# Designing a nanobody against an OmpR family regulator

The target is a DNA-binding response regulator of the OmpR family from Alphaproteobacteria.

Target sequence: MASNQRILLVEDDVLIGMMLADMFDALDLPEPAQATSNEEALALIAAEPLAGALVDINLGDEKGWPVADALAAKNIPFAFTSGGGDVIPPAHAHRKLITKPFRISDIEAALEEFGV

Starting nanobody, numbered sequentially along the chain: AVQLQASGGGFVQPGGSLRLSCAASGFTFAYRNMGWFRQAPGKEREFVSAINSKDGSTYYADSVKGRFTISRDNSKNTVYLQMNSLRAEDTATYYCARKRGYTSTITPYADDYDVWGQGTQVTVSS

Here is the predicted structure of the unmutated complex.
Amino acid sequence: MASNQRILLVEDDVLIGMMLADMFDALDLPEPAQATSNEEALALIAAEPLAGALVDINLGDEKGWPVADALAAKNIPFAFTSGGGDVIPPAHAHRKLITKPFRISDIEAALEEFGV
Amino acid sequence: AVQLQASGGGFVQPGGSLRLSCAASGFTFAYRNMGWFRQAPGKEREFVSAINSKDGSTYYADSVKGRFTISRDNSKNTVYLQMNSLRAEDTATYYCARKRGYTSTITPYADDYDVWGQGTQVTVSS
């Protein structure tokens, strides 16, 4: 309970991931946990308490559904990020979707929804 | 439920000291800027102090500078107000509050705070 719970960013594009982390820094927020694949994200979800997540639907050739399923199972709030044109499974249809390109206001809105 | 629980008030002589505590629950405390306000009977709620969530930088109303110190302990989800050199005019109900939003900007305006504690009474009497 006393630890600073991080927000998990799951994004396979290194530049976009760096830009998201820079937005957290601009907001004076704790450094986010970052993953570039389903495998890395699942490991982080298992290893530490998370306050929320931003999950890219498209992680290279993969979809982020395994990450979304794991977050839902732990009741960790999250939003999807997307370049557009994605169909979200019914199990996650209620989740917030943030369309790229990102704005700082998108991060703030997501954190508010997460109850952070 | 999002809650702030203020405590530590009491009766004290002029020149004395008190330490107020405000325990937070229901949100990620380490992400949020926090403040203290006070309200004397018949007066509007007035800004006392605020503290930034990331770097711990602080802001104080002119009337309390040099006498009061705000601090936070993220491991306990608690913000504190150490009040020294207390004066009769410090008599008030003290409220802790959570600042709206996630900017680092410290603001003295009550309307910029979205969650409020129930308050704790501080009475400074000669």

All structures and binding outcomes described here are computed predictions rather than measurements.

## Round 1: Ser53→Tyr

What happens when Ser53 in the binder's CDR2 becomes tyrosine?

Result: The substitution is predicted to impair binding. Serine has no steady target contact, and with tyrosine the nanobody cannot be placed reliably, so the cause is unclear. The starting design remains the current lead.

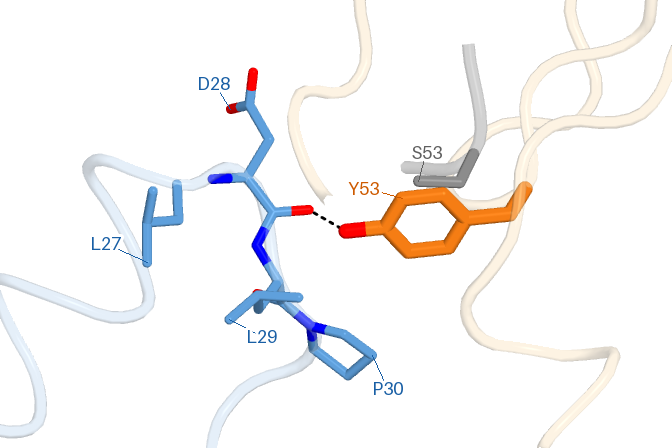
Ser53→Tyr, with the old side chain gray, the new one orange and target Leu27, Asp28, Leu29 and Pro30 blue. In every panel, a dashed line is a polar contact in that particular model; the text goes by what most predictions agree on, which may be fewer bonds.

## Round 2: Phe27→Gln, Thr28→Ile and Lys54→Phe

How does the binder fare with two CDR1 substitutions and one in CDR2?

Result: Together they are predicted to destabilize the complex. Beforehand, Phe27 grazes target Gly115, Thr28 rests against target Val116, and Lys54 forms a salt bridge with target Asp25. Phenylalanine cannot keep that charge pairing, but the new arrangement is uncertain and no single substitution can be blamed.

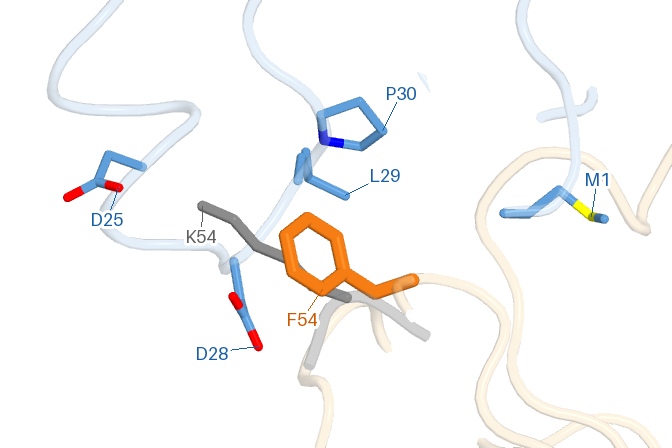
Lys54→Phe beside target Asp25, Asp28, Leu29 and Pro30.

## Round 3: Tyr31→Trp, Ser53→His and Tyr102→Phe

What follows from one substitution in each of the binder's CDRs?

Result: The trio is predicted to improve binding and becomes the current lead. Trp31 keeps tyrosine's contacts with target Ile7, Leu29, Pro30 and Val116, while Phe102 still meets target Leu29, Leu111 and Val116 but leaves Glu112. Both positions lose their hydrogen bonds to the target backbone.

His53 gains contact with target Asp28, while binder Ser104 stops packing there and binder Lys54 loses its salt bridge. Nonpolar packing may matter more than the lost polar bonds, though the three effects cannot be separated here.

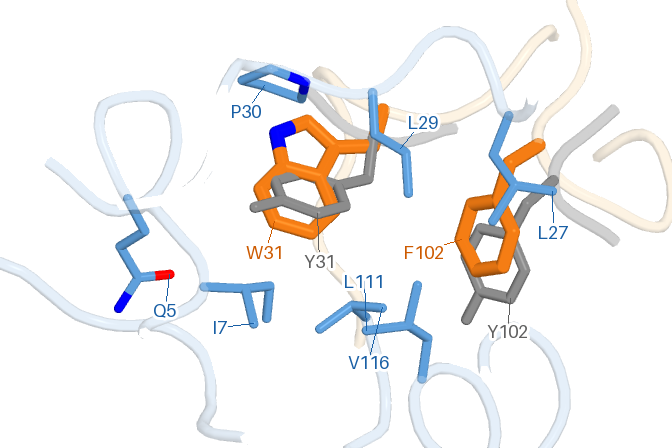
Tyr31→Trp and Tyr102→Phe among target Ile7, Leu29, Pro30, Leu111 and Val116.

## Round 4: Ala30→Tyr

What if the binder's small Ala30 in CDR1 becomes tyrosine?

Result: This is predicted to impair binding severely. Alanine sits against target Ser3, and the tyrosine variant has no dependable docked position. The ring may be too large for that space.

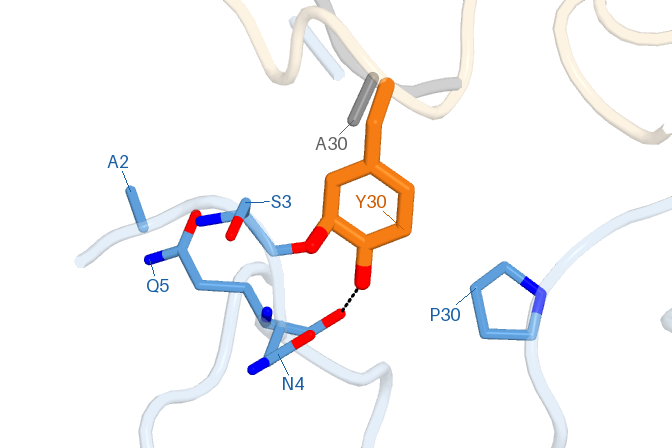
Ala30→Tyr near target Ser3, Asn4 and Gln5.

## Round 5: Asp111→Ala

What does removing this negative charge from the binder's CDR3 do?

Result: It is predicted to stabilize the complex, and Ala111 is carried forward. Neither residue touches the target steadily, so contacts do not explain the gain. One possibility is weaker long-range repulsion from the acidic target.

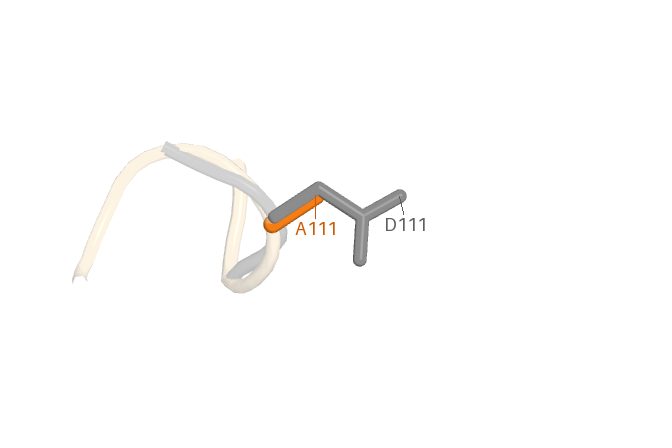
Asp111→Ala, with no target residue close enough to draw.

## Round 6: Phe27→Glu

How does glutamate compare with phenylalanine at binder position 27 in CDR1?

Result: Glutamate is predicted to impair binding and is not kept. Phe27 only brushes target Gly115 and Val116. Glu27 lies against Gly115, but its binder neighbor Thr28 loses contact with Val116. That loss, or added negative charge near the target's C-terminus, may be responsible.

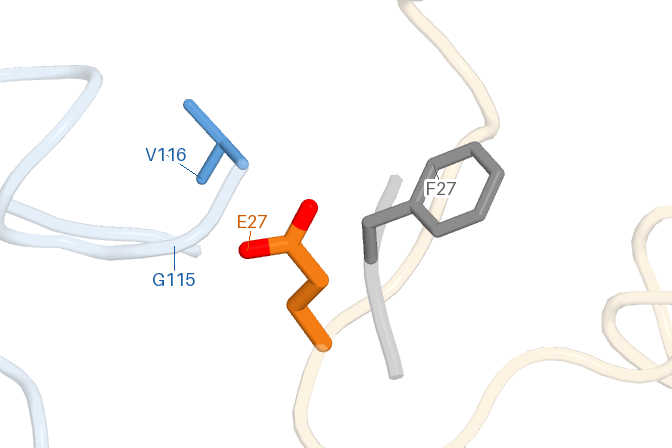
Phe27→Glu beside target Gly115 and Val116.

## Round 7: Thr28→Pro, Ala30→Leu and His53→Arg

What comes of combining these substitutions in the binder's CDR1 and CDR2?

Result: They are predicted to destabilize the complex greatly. In the current lead, Thr28 meets target Val116, Ala30 skims target Ser3, and His53 hydrogen-bonds to the backbone of target Asp28. The variant has no trustworthy binding geometry. Proline could distort the loop and the larger side chains could crowd the interface, but neither effect is isolated.

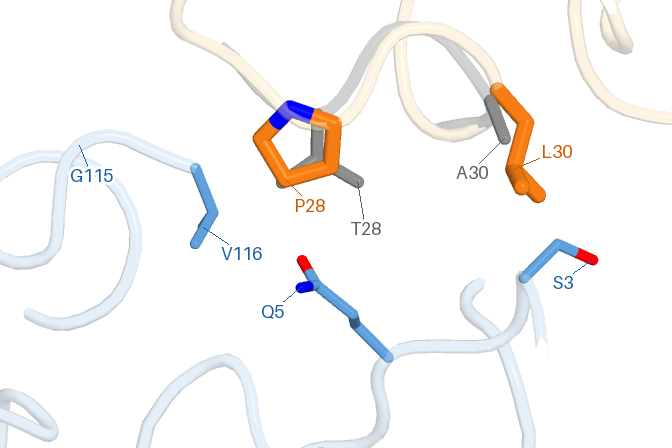
Thr28→Pro and Ala30→Leu with target Ser3, Gln5, Gly115 and Val116.

## Round 8: Thr105→Ile

What if the binder's polar Thr105 in CDR3 becomes isoleucine?

Result: The change is predicted to impair binding, so threonine stays. Neither side chain makes a lasting target contact, which leaves the outcome unexplained.

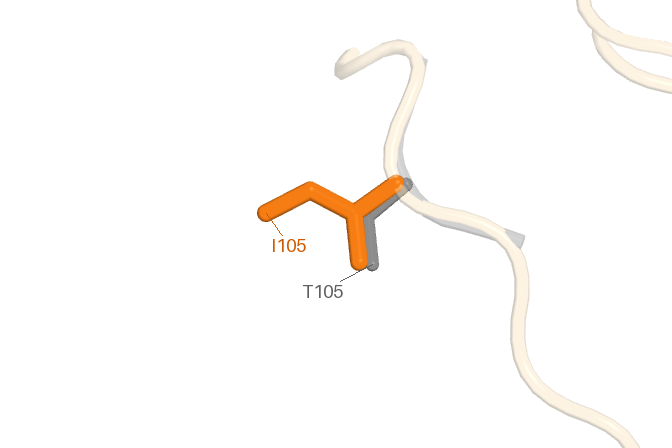
Thr105→Ile, with no target residue within drawing range.

## Round 9: His53→Asn

How does the binder respond to asparagine at position 53 in CDR2?

Result: Asparagine is predicted to destabilize the complex. Histidine presses against target Asp28 and hydrogen-bonds to its backbone, whereas asparagine hardly reaches it. Binder Thr103 also loses contact with target Leu27. Histidine stays, perhaps offering a reach and bonding geometry that neither smaller asparagine nor larger tyrosine matches.

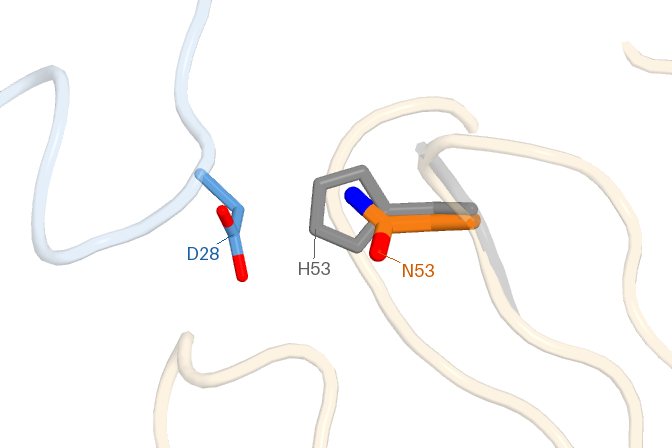
His53→Asn next to target Asp28.

## Round 10: Phe102→Ile

What happens when a branched side chain replaces this ring in the binder's CDR3?

Result: Isoleucine is predicted to impair binding sharply. Phe102 nestles against target Leu29, Leu111 and Val116, and no reliable complex emerges with isoleucine. Hydrophobicity alone seems insufficient, and the patch probably favors a broad ring, which the original tyrosine also supplies.

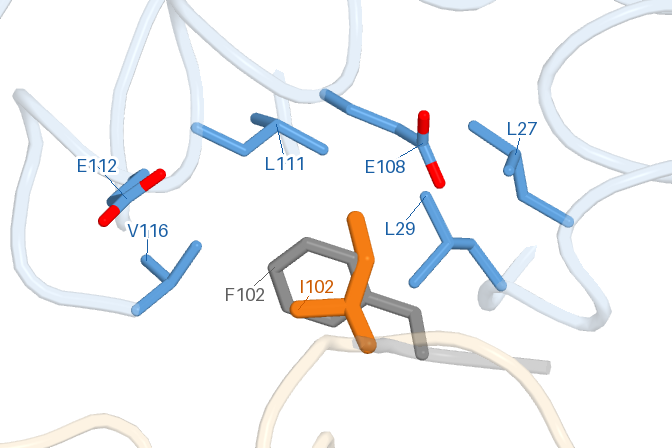
Phe102→Ile among target Leu29, Glu108, Leu111 and Val116.

## Round 11: Thr28→Ile

What does isoleucine do on its own at binder position 28 in CDR1?

Result: It is predicted to improve binding and joins the current lead. Ile28 keeps threonine's contact with target Val116, adds a backbone-to-backbone hydrogen bond there, and reaches target Gln5. Its larger nonpolar surface plausibly fills the site better. Round 2 includes this same substitution, showing how a combination can hide a useful change.

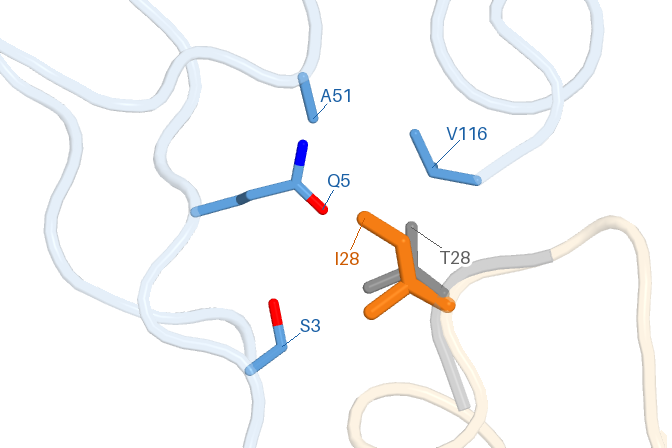
Thr28→Ile with target Ser3, Gln5, Ala51 and Val116.

## Round 12: Thr103→Ile

How does the same exchange play out at binder position 103 in CDR3?

Result: Ile103 is predicted to stabilize the complex and is retained. Both residues lean on target Leu27, for which isoleucine is probably the better nonpolar partner. Binder Phe102 also gains contact with target Glu108.

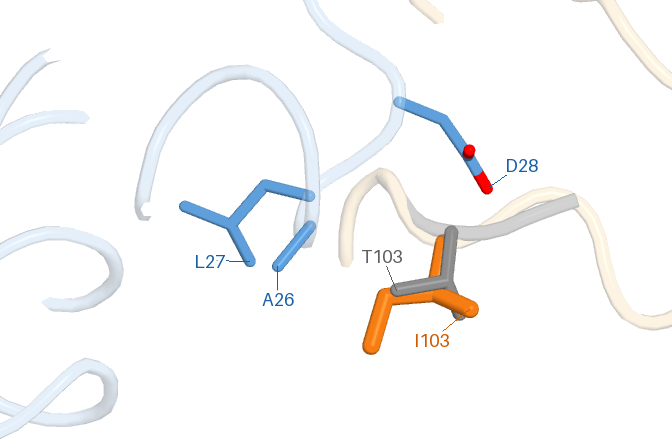
Thr103→Ile beside target Ala26, Leu27 and Asp28.

## Round 13: Phe27→His, Arg98→Tyr and Ile103→Met

What is the effect of one substitution in the binder's CDR1 and two in CDR3?

Result: The set is predicted to impair binding greatly and is dropped. In the current lead, Phe27 lightly touches target Gly115 and Val116, Arg98 grazes target Glu112, and Ile103 rests on target Leu27. The variant's placement is too uncertain to show which substitution matters.

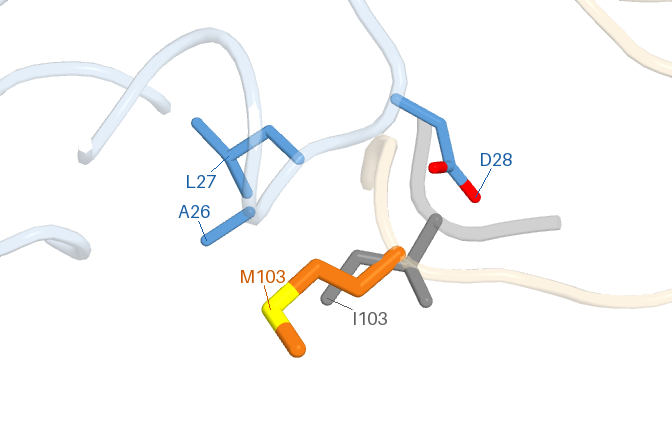
Ile103→Met near target Ala26, Leu27 and Asp28.

## Round 14: Asn52→Thr

What if the binder's Asn52 in CDR2 becomes threonine?

Result: This variant is predicted to improve binding and becomes the current lead. Neither residue contacts the target consistently, and binder Ser104 loses a hydrogen bond to target Asp28, so the contacts do not account for the gain.

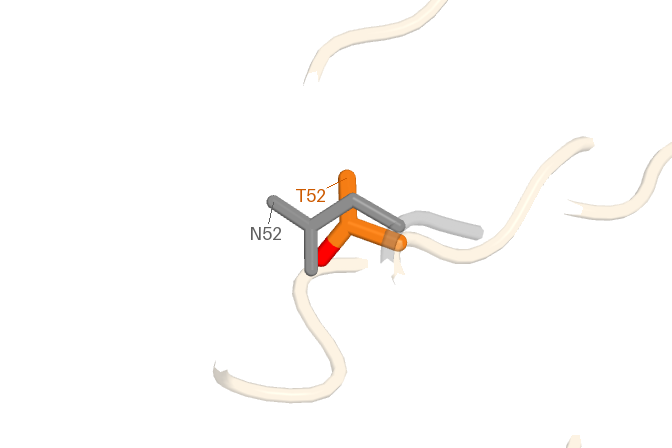
Asn52→Thr, with no target residue near enough to show.

## Round 15: Arg32→Ile

How does the binder fare with a nonpolar residue replacing Arg32 in CDR1?

Result: The substitution is predicted to destabilize the complex severely. Arginine hydrogen-bonds to the backbone of target Val116, a residue isoleucine scarcely touches. Binder Phe102 also loses contact with target Glu108. A long, positively charged hydrogen-bond donor appears to suit this end of the target, and Arg32 stays.

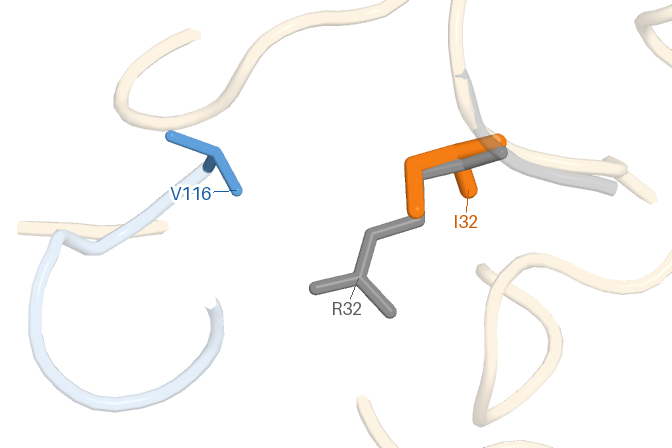
Arg32→Ile next to target Val116.

## Round 16: Ile28→Leu

What does moving the side-chain branch do at binder position 28 in CDR1?

Result: Leucine is predicted to impair binding, so Ile28 remains. Both touch target Val116, but only isoleucine also meets target Gln5. Since the two are isomers, shape is the likely difference.

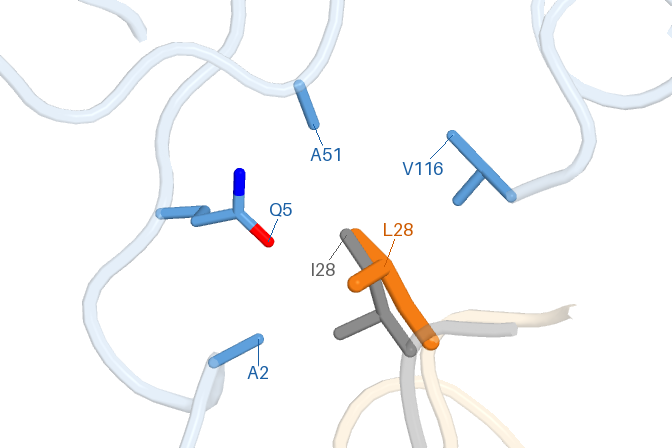
Ile28→Leu with target Ala2, Gln5, Ala51 and Val116.

## The resulting design

The best design overall carries Thr28→Ile, Tyr31→Trp, Asn52→Thr, Ser53→His, Tyr102→Phe, Thr103→Ile and Asp111→Ala. Together they are predicted to improve binding greatly over the start, and the interface is modelled with confidence.

Final sequence: AVQLQASGGGFVQPGGSLRLSCAASGFIFAWRNMGWFRQAPGKEREFVSAITHKDGSTYYADSVKGRFTISRDNSKNTVYLQMNSLRAEDTATYYCARKRGFISTITPYAADYDVWGQGTQVTVSS

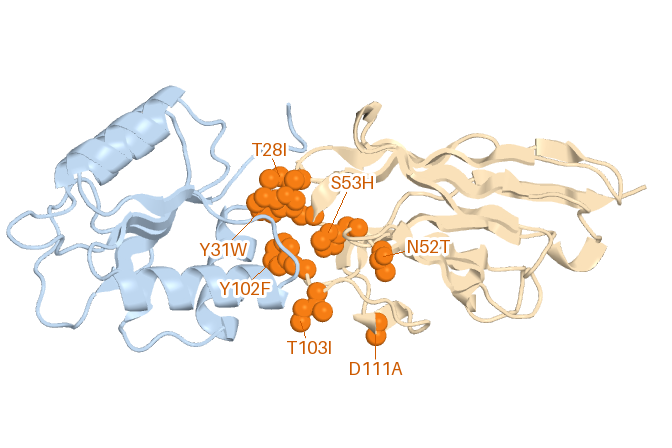
The whole final complex, with the target pale blue, the binder pale orange and side chains that differ from the start as orange spheres.

## What does this target want from a binder?

The predictions favor aromatic rings at binder positions 31 and 102, together covering target Ile7, Leu29, Pro30, Leu111 and Val116. Isoleucines extend this packing, from binder position 28 to target Gln5 and Val116, and from position 103 to target Leu27.

The favored polar partners are binder Arg32 for the backbone of target Val116 and binder His53 for target Asp28. In the final model, Asp28 also forms a salt bridge with binder Lys54 and a hydrogen bond with the backbone of binder Ser104. Away from steady contact, the predictions prefer Thr52, Thr105 and Ala111 in the binder.

They argue most strongly against tyrosine at binder position 30 and isoleucine at 32 or 102. They also disfavor glutamate at 27, leucine at 28, tyrosine or asparagine at 53, and isoleucine at 105.